# Fitting a minibinder to a LexA family protein

How can a small protein cover a surface where nonpolar side chains lie among charged ones? Burying the first kind is generally favorable, while burying the second costs energy unless a partner replaces the lost water. This is the problem posed by a largely helical site on a LexA family protein from Methylobacterium.

The target sequence is: MSPVTLSPVERRVLQHIRRDILTHGRAPTYDELTAVAGTKGSAHRVVRQLARKGLVVREPQRNRGLRLPAGADTYTIHLEPEADAQLLALAAARDEVPEVIIARALAEYLGRAA

The starting binder has 72 residues and three helices: MSEALRRRLRLFERGAREIYEIFKRRFGDAVTEEDKRRLLEDVVEAVRHNGGRVNLVGRVLLLMDIIRERRR

Computed backbone of the complex, before any changes:
Amino acid sequence: MSPVTLSPVERRVLQHIRRDILTHGRAPTYDELTAVAGTKGSAHRVVRQLARKGLVVREPQRNRGLRLPAGADTYTIHLEPEADAQLLALAAARDEVPEVIIARALAEYLGRAA
Amino acid sequence: MSEALRRRLRLFERGAREIYEIFKRRFGDAVTEEDKRRLLEDVVEAVRHNGGRVNLVGRVLLLMDIIRERRR
Repeated sequence: MSPVTLSPVERRVLQHIRRDILTHGRAPTYDELTAVAGTKGSAHRVVRQLARKGLVVREPQRNRGLRLPAGADTYTIHLEPEADAQLLALAAARDEVPEVIIARALAEYLGRAA
Repeated sequence: MSEALRRRLRLFERGAREIYEIFKRRFGDAVTEEDKRRLLEDVVEAVRHNGGRVNLVGRVLLLMDIIRERRR
């Protein structure tokens, strides 16, 4: 059984959408997607296909209304105070910010699990 | 840019380079110099323009997805 199959243009469009949302905090417009989809009509069709596959969520009434599915773009965790203090102490000892420690640990885990 | 923000930028850039090297070591040619450049550019832009907030976890997840798609 294969995971969801994407055409080359679907991959390019999805990667562009994900990059803009996750790195810039805002979705691309359909005009901006034209460069990777070829035409604006193709951009709309490809986004519809991605949405049917559960890979994007459309909010057409909003400016820049493309979003990633829930759980795909951000996570909120709550650390117990003792765990939070341990993370902050580790960050201070290593001259790092806590967010980098978390992201590096995730990258190590994902690299190992793949 | 303030000294605190400049220090924050240095720390995030160091972290981003370390993350790139983790993926490069594990996935070789599926991880490119373009991935490194984009990751570093995104960190710089976020530090300068999002009040020092950097969604580095989101960038890790994105790069992993890209690597997985390249390896299919």

Every structure and outcome here comes from computation, and none from laboratory measurement. Each round makes one mutation in the binder and compares the result with the baseline, the best design up to that point.

## Round 1: Ile19Tyr

What happens when Ile19, in the binder's first helix, becomes tyrosine?

The design ranks far lower, and the baseline stands. Ile19 rests against the target's Ala103, Arg104 and Ala107, whereas the variant cannot be placed on the target with confidence. A long aromatic side chain probably does not fit where the two helices meet.

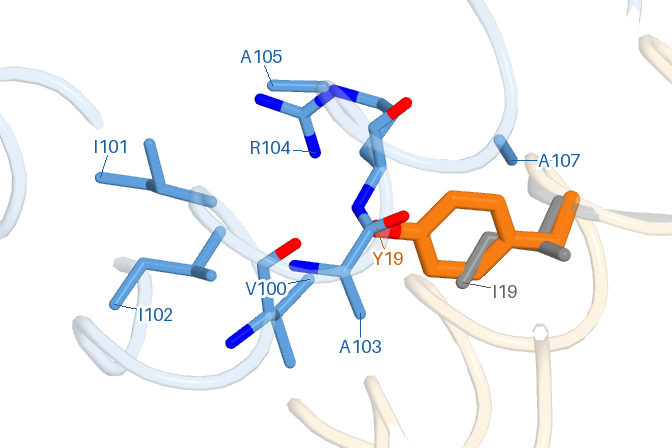
Ile19Tyr is laid onto the earlier pose, with the old side chain gray, the new one orange and target residues, including Ala103, Arg104 and Ala107, blue. Only one of the repeated predictions is pictured each time, with dashes for its possible hydrogen bonds; the discussion ignores those that don't recur across predictions.

## Round 2: Gly15Met

How does the first helix respond to methionine in place of Gly15?

The mutation is predicted to be severely damaging and is dropped. Gly15 only grazes the target's Val100, and methionine leaves no reliable model of the complex. A light contact need not mean spare room: glycine may be what lets the helices approach so closely.

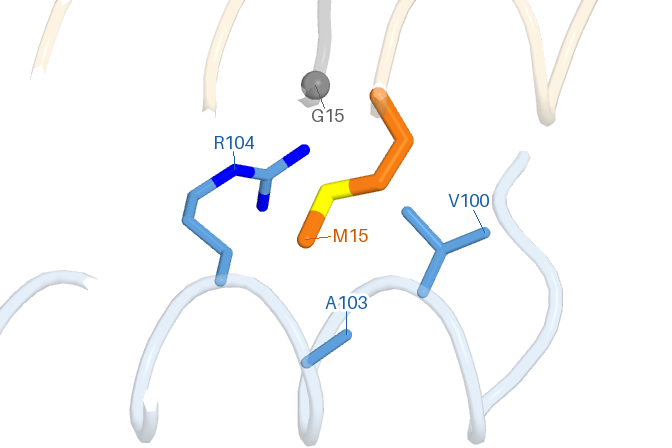
Gly15Met is shown with the target's Val100, Ala103 and Arg104.

## Round 3: Leu61Trp

What does tryptophan do in place of Leu61, in the third helix?

Predicted affinity decreases, so leucine stays. It lies against the target's Tyr75 and Leu106, while the tryptophan variant has no dependable binding geometry. Both side chains are hydrophobic, which points to the size or shape of the double ring as the likely difficulty.

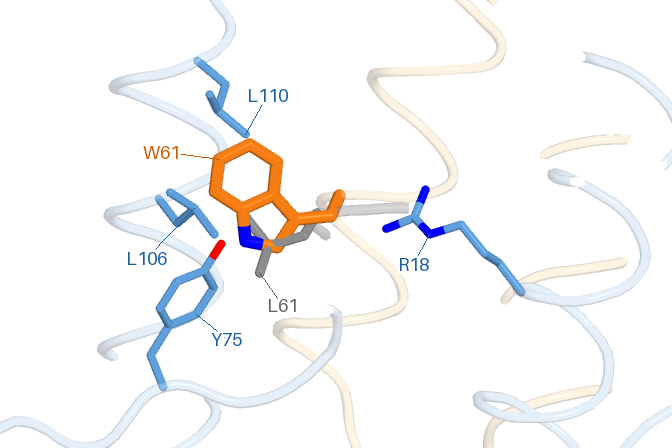
Leu61Trp appears with the target's Arg18, Tyr75, Leu106 and Leu110.

## Round 4: Arg38Gln

What follows from changing Arg38, in the second helix, to glutamine?

The change is computed to be favorable, and Arg38Gln enters the baseline. The binder's arginine lies against the target's Arg19, bringing two positive charges together. Glutamine keeps the contact without the charge, which probably relieves repulsion. Farther along the helix, the binder's Glu45 gains contact with the target's His24.

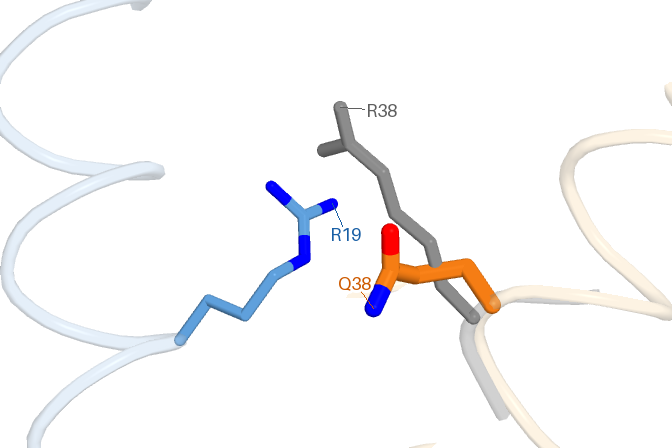
Arg38Gln is drawn beside the target's Arg19.

## Round 5: Gly15Ala

How does alanine compare with glycine at binder position 15?

It ranks far lower, and glycine remains. Alanine adds only a methyl group near the target's Val100, yet the complex can no longer be modelled confidently. Together with the methionine result, this suggests that there is no room here for even a small side chain.

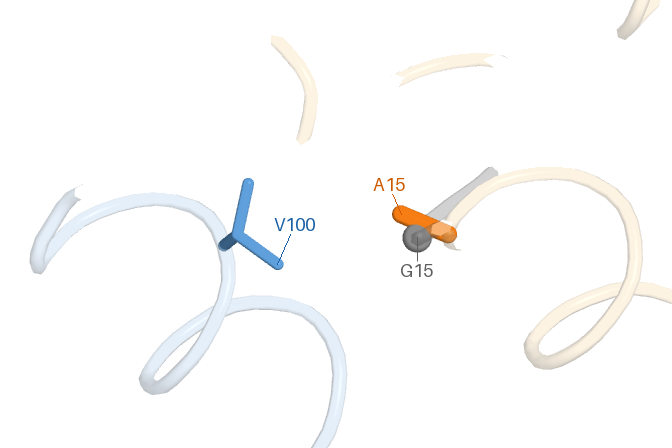
Gly15Ala is shown with the target's Val100.

## Round 6: Phe12Gly

What is the effect of turning Phe12, in the first helix, into glycine?

By the model, the variant is less likely to bind, and it is set aside. The ring covers the target's Val97, Glu99 and Val100, whereas glycine scarcely reaches the two valines. The binder shifts and loses packing elsewhere, including that of its Ile19 on the target's Ala107. Its Arg37 gains a salt bridge to the target's Glu59 but also meets the like charge of the target's Arg62. The new pairing apparently cannot replace the lost packing.

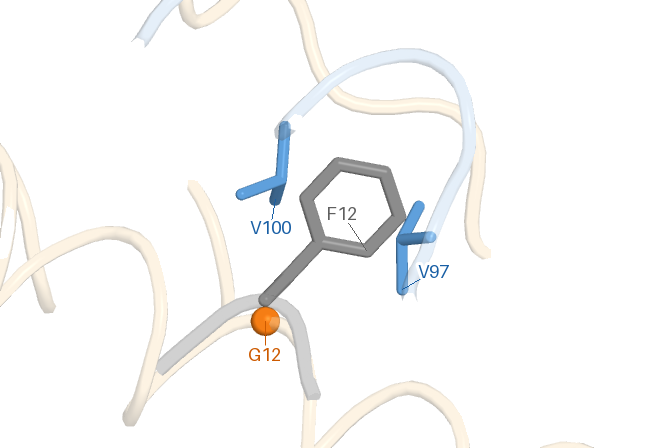
Phe12Gly is shown with the target's Val97 and Val100, the old binder laid onto the new pose.

## Round 7: Ile22Pro

What happens with proline at Ile22, farther along the first helix?

The mutation is computed to be strongly unfavorable and is discarded. Ile22 contacts the target's Arg104, Ala107 and Glu108, and with proline no trustworthy arrangement emerges. Proline lacks the backbone NH needed for helical hydrogen bonding, so it may distort the helix as well as remove packing surface.

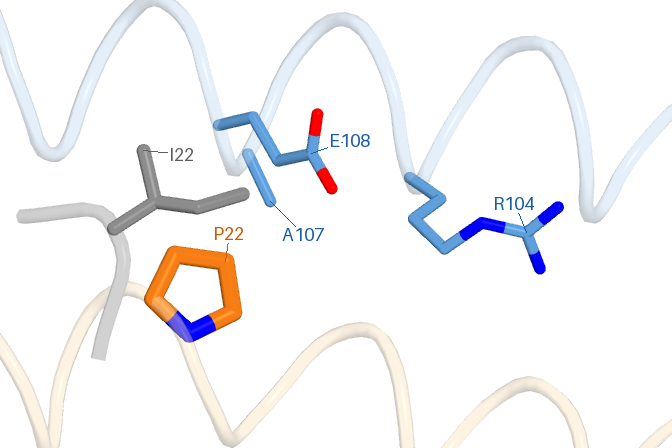
Ile22Pro appears with the target's Arg104, Ala107 and Glu108.

## Round 8: Phe12Lys

How does the binder fare with lysine replacing Phe12?

Predicted affinity decreases sharply, and phenylalanine is retained. Lysine could in principle pair with the target's Glu99, but the variant finds no convincing placement. Setting a charge against the target's Val97 and Val100 may explain why this costs more than simply removing the ring.

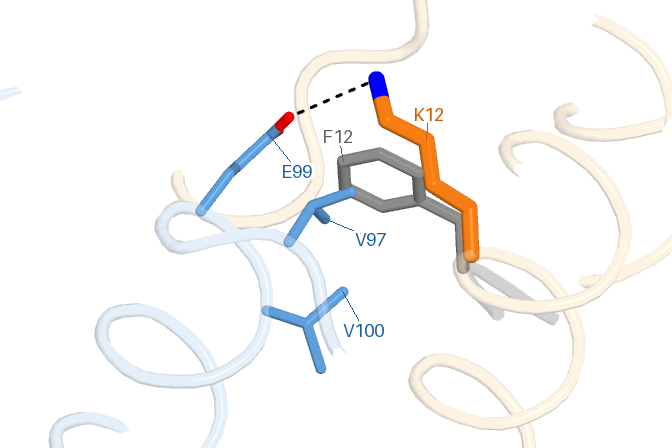
Phe12Lys is drawn with the target's Val97, Glu99 and Val100.

## Round 9: Leu62Asn

What comes of exchanging Leu62, in the third helix, for asparagine?

The variant ranks lower and is not kept. Leucine nestles against the target's Arg18, Arg19 and Leu22, while asparagine makes no consistent contact. The salt bridge from the binder's Asp65 to the target's Arg18 also disappears. Arginine has a hydrocarbon stem beneath its charged tip, so this patch probably offers more nonpolar surface than its charges suggest.

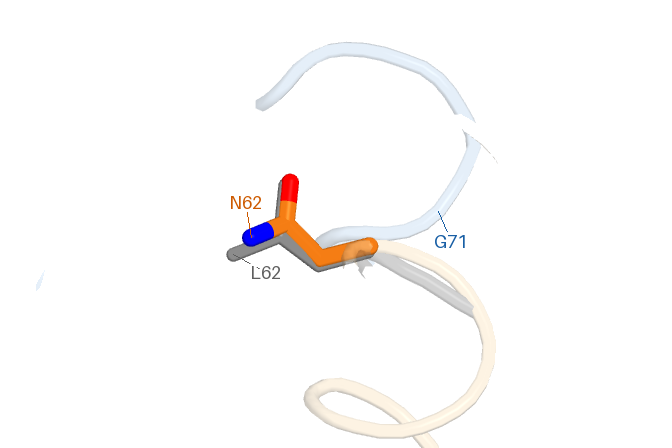
Leu62Asn is shown with the target's Gly71, the old binder superimposed on the new pose.

## Round 10: Ile66Ser

What does serine do in place of Ile66, a turn farther along?

The change is computed to be unfavorable, leaving the baseline as it is. Isoleucine touches the target's Gln15, but serine holds no lasting contact, and the binder's Glu45 loses its packing on the target's His24. Even a polar target residue seems to provide useful surface for a side chain that can reach it.

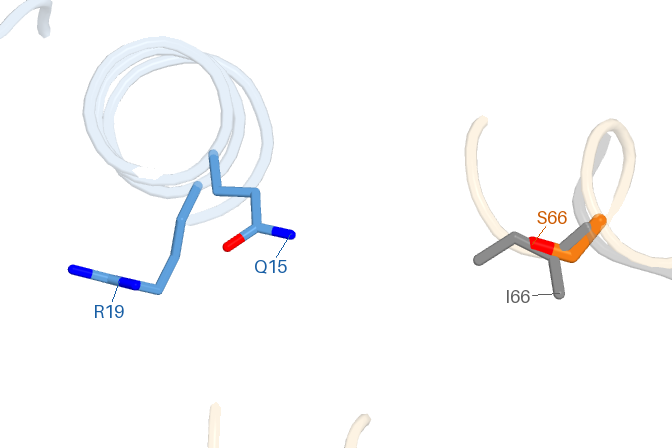
Ile66Ser appears with the target's Gln15 and Arg19.

## Round 11: Phe23Leu

How does leucine compare with Phe23 in the first helix?

It is predicted to be damaging, so Phe23 stays. The ring sits on the target's Ala107, which leucine hardly reaches. The binder's Ile19 and Ile22 also lose their contacts with that alanine, although its Val57 picks up the target's Ile102. The ring may therefore support a whole cluster of contacts.

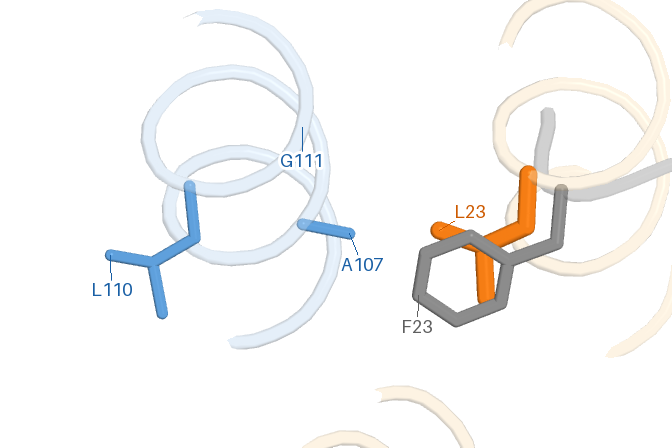
Phe23Leu is drawn with the target's Ala107, Leu110 and Gly111.

## Round 12: Leu61Phe

What happens when the binder's Leu61 becomes phenylalanine?

The design ranks lower and is passed over. The ring keeps contact with the target's Leu106 but trades the target's Tyr75 for Leu110. Next door, the binder's Leu62 loses the target's Leu22, though other neighbors gain contacts. As with tryptophan, an aromatic ring seems to fit awkwardly, but the contacts alone do not settle why.

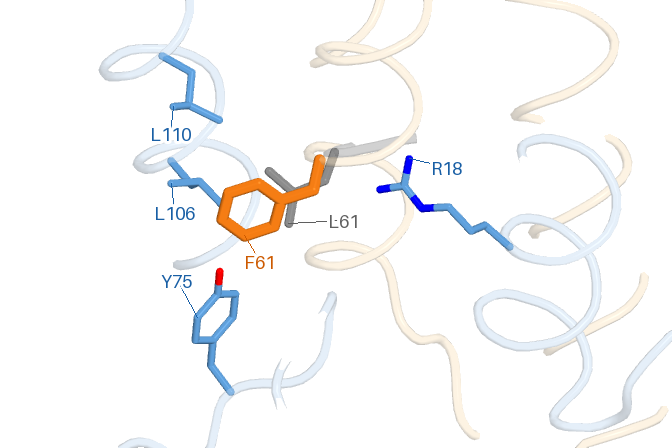
Leu61Phe is shown with the target's Arg18, Tyr75, Leu106 and Leu110.

## Round 13: Glu18Asp

What is the effect of shortening Glu18, in the first helix, to aspartate?

The mutation is predicted to be tolerated, with no clear gain, so the baseline keeps glutamate. Either acid forms a salt bridge with the target's Arg104 and sits near the like charge of the target's Glu96. The balance of attraction and repulsion appears unchanged.

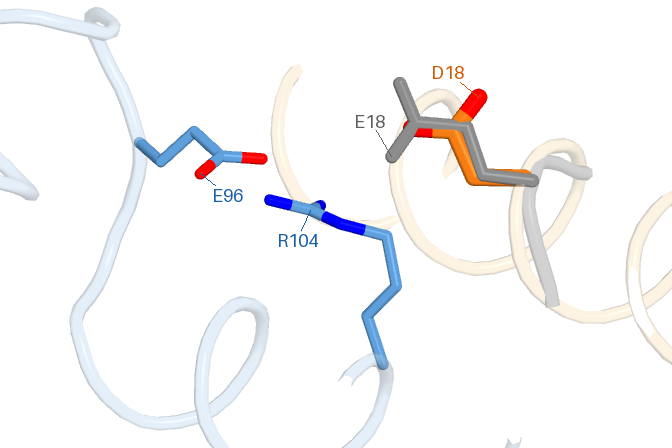
Glu18Asp appears with the target's Glu96 and Arg104.

## Round 14: Leu61Val

How does valine fare in place of the binder's Leu61?

Predicted affinity is about the same, and leucine remains. Valine gives up packing on the target's Tyr75 and merely brushes its Arg18 and Leu106. Meanwhile, the binder's Asn55 gains a hydrogen bond to the backbone of the target's Leu22, which may compensate. The binder's Leu62 loses that same target leucine, as in round 12, so this loss alone is unlikely to explain the phenylalanine result. Position 61 seems to accept less bulk more readily than more.

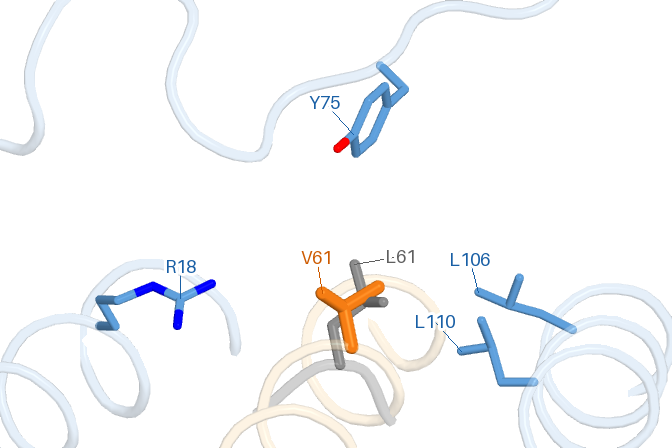
Leu61Val is drawn with the target's Arg18, Tyr75, Leu106 and Leu110.

## Round 15: Leu62Glu

What follows from putting glutamate in place of the binder's Leu62?

The model makes binding less likely, and the mutation is dropped. Despite the nearby arginines, glutamate forms no salt bridge and only skims the target's Arg18. The binder's Gln38 and Asp42 also lose packing on the target's Arg19 and Thr23, respectively. Like asparagine, glutamate appears unable to replace leucine's nonpolar surface.

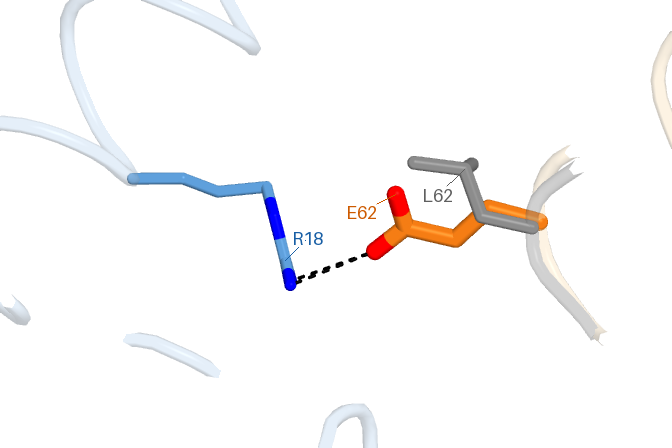
Leu62Glu is shown with the target's Arg18, the old binder laid onto the new pose.

## Round 16: Arg8Glu

What happens when Arg8, early in the first helix, becomes glutamate?

Predicted affinity decreases, so arginine is kept. Its salt bridge to the target's Glu99 gives way to a faint contact with the target's Val97. Reversing the charge removes an attraction and may add repulsion from this acidic stretch of the target.

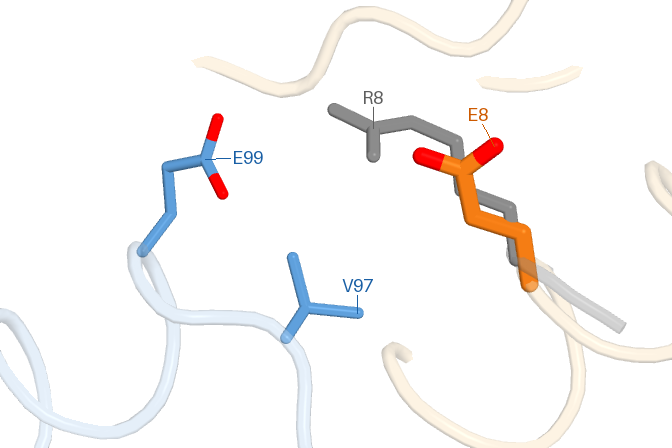
Arg8Glu appears with the target's Val97 and Glu99.

## Round 17: Arg59Phe

What does phenylalanine do in place of Arg59, in the third helix?

It is predicted to be advantageous, and Arg59Phe joins Arg38Gln in the baseline. The arginine touches the target's Leu22 but lies near the positive charge of the target's Arg19. The ring covers the target's Leu22 and Thr23, and the binder's His49 and Val60 gain contacts with the target's His24 and Ala103, respectively. Reduced repulsion and broader packing probably both contribute.

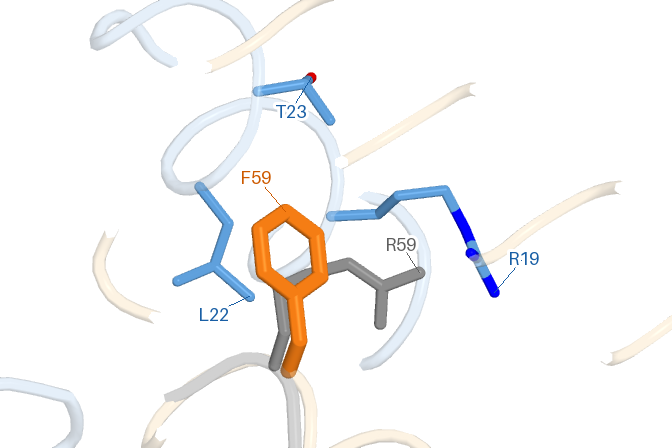
Arg59Phe is drawn with the target's Arg19, Leu22 and Thr23.

## Round 18: Arg26Tyr

How does tyrosine compare with Arg26, late in the first helix?

The variant ranks higher and becomes the baseline. Arginine touches the target's Gly111 and hydrogen bonds to its backbone. Tyrosine instead hydrogen bonds to the target's Glu108 and lies across that residue, Gly111 and Arg112. The binder's Arg25 also gains a salt bridge to the same glutamate. These gains apparently outweigh some packing lost elsewhere, including that of the binder's Gln38 on the target's Arg19.

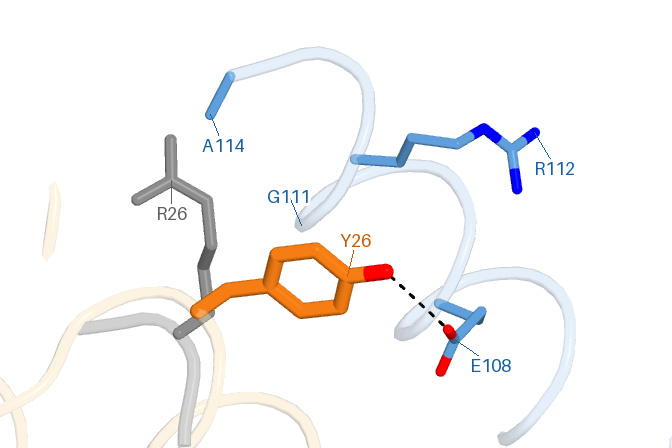
Arg26Tyr is shown with the target's Glu108, Gly111, Arg112 and Ala114.

## What this target wants from a binder

The best design overall carries Arg38Gln, Arg59Phe and Arg26Tyr. It ranks far above the start, and its interface is predicted with confidence.

Its sequence is: MSEALRRRLRLFERGAREIYEIFKRYFGDAVTEEDKRQLLEDVVEAVRHNGGRVNLVGFVLLLMDIIRERRR

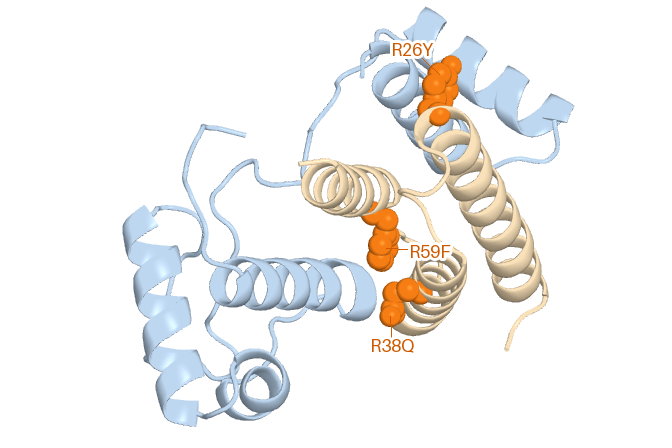
The final complex has the target in pale blue, the binder in pale orange and the side chains that differ from the start as orange spheres.

The predictions favor a closely fitted nonpolar face against the target helix bearing Val100, Ala103 and Ala107. The binder's Phe12, Ile19, Ile22 and Phe23 supply it, with glycine at position 15 apparently allowing the close approach. On the third helix, they favor leucine or valine at 61 and hydrophobic side chains at 59, 62 and 66, even beside polar target residues.

Around this core, the modelled charges mostly complement the target's. The binder's Arg7, Arg8 and Arg25 pair with the target's Asp95, Glu99 and Glu108, and binder acids at 18, 42, 65 and 69 meet target arginines, although only positions 8 and 18 among these are tested. Tyrosine at binder position 26 offers both packing and a hydrogen bond.

The predictions disfavor positive charge near the target's Arg19, an acid at binder position 8, added bulk at 15 or 19, aromatic rings at 61 and proline at 22. They also weigh against shrinking the rings at 12 and 23, or placing polar side chains at 12, 62 and 66, even where an opposite charge lies nearby.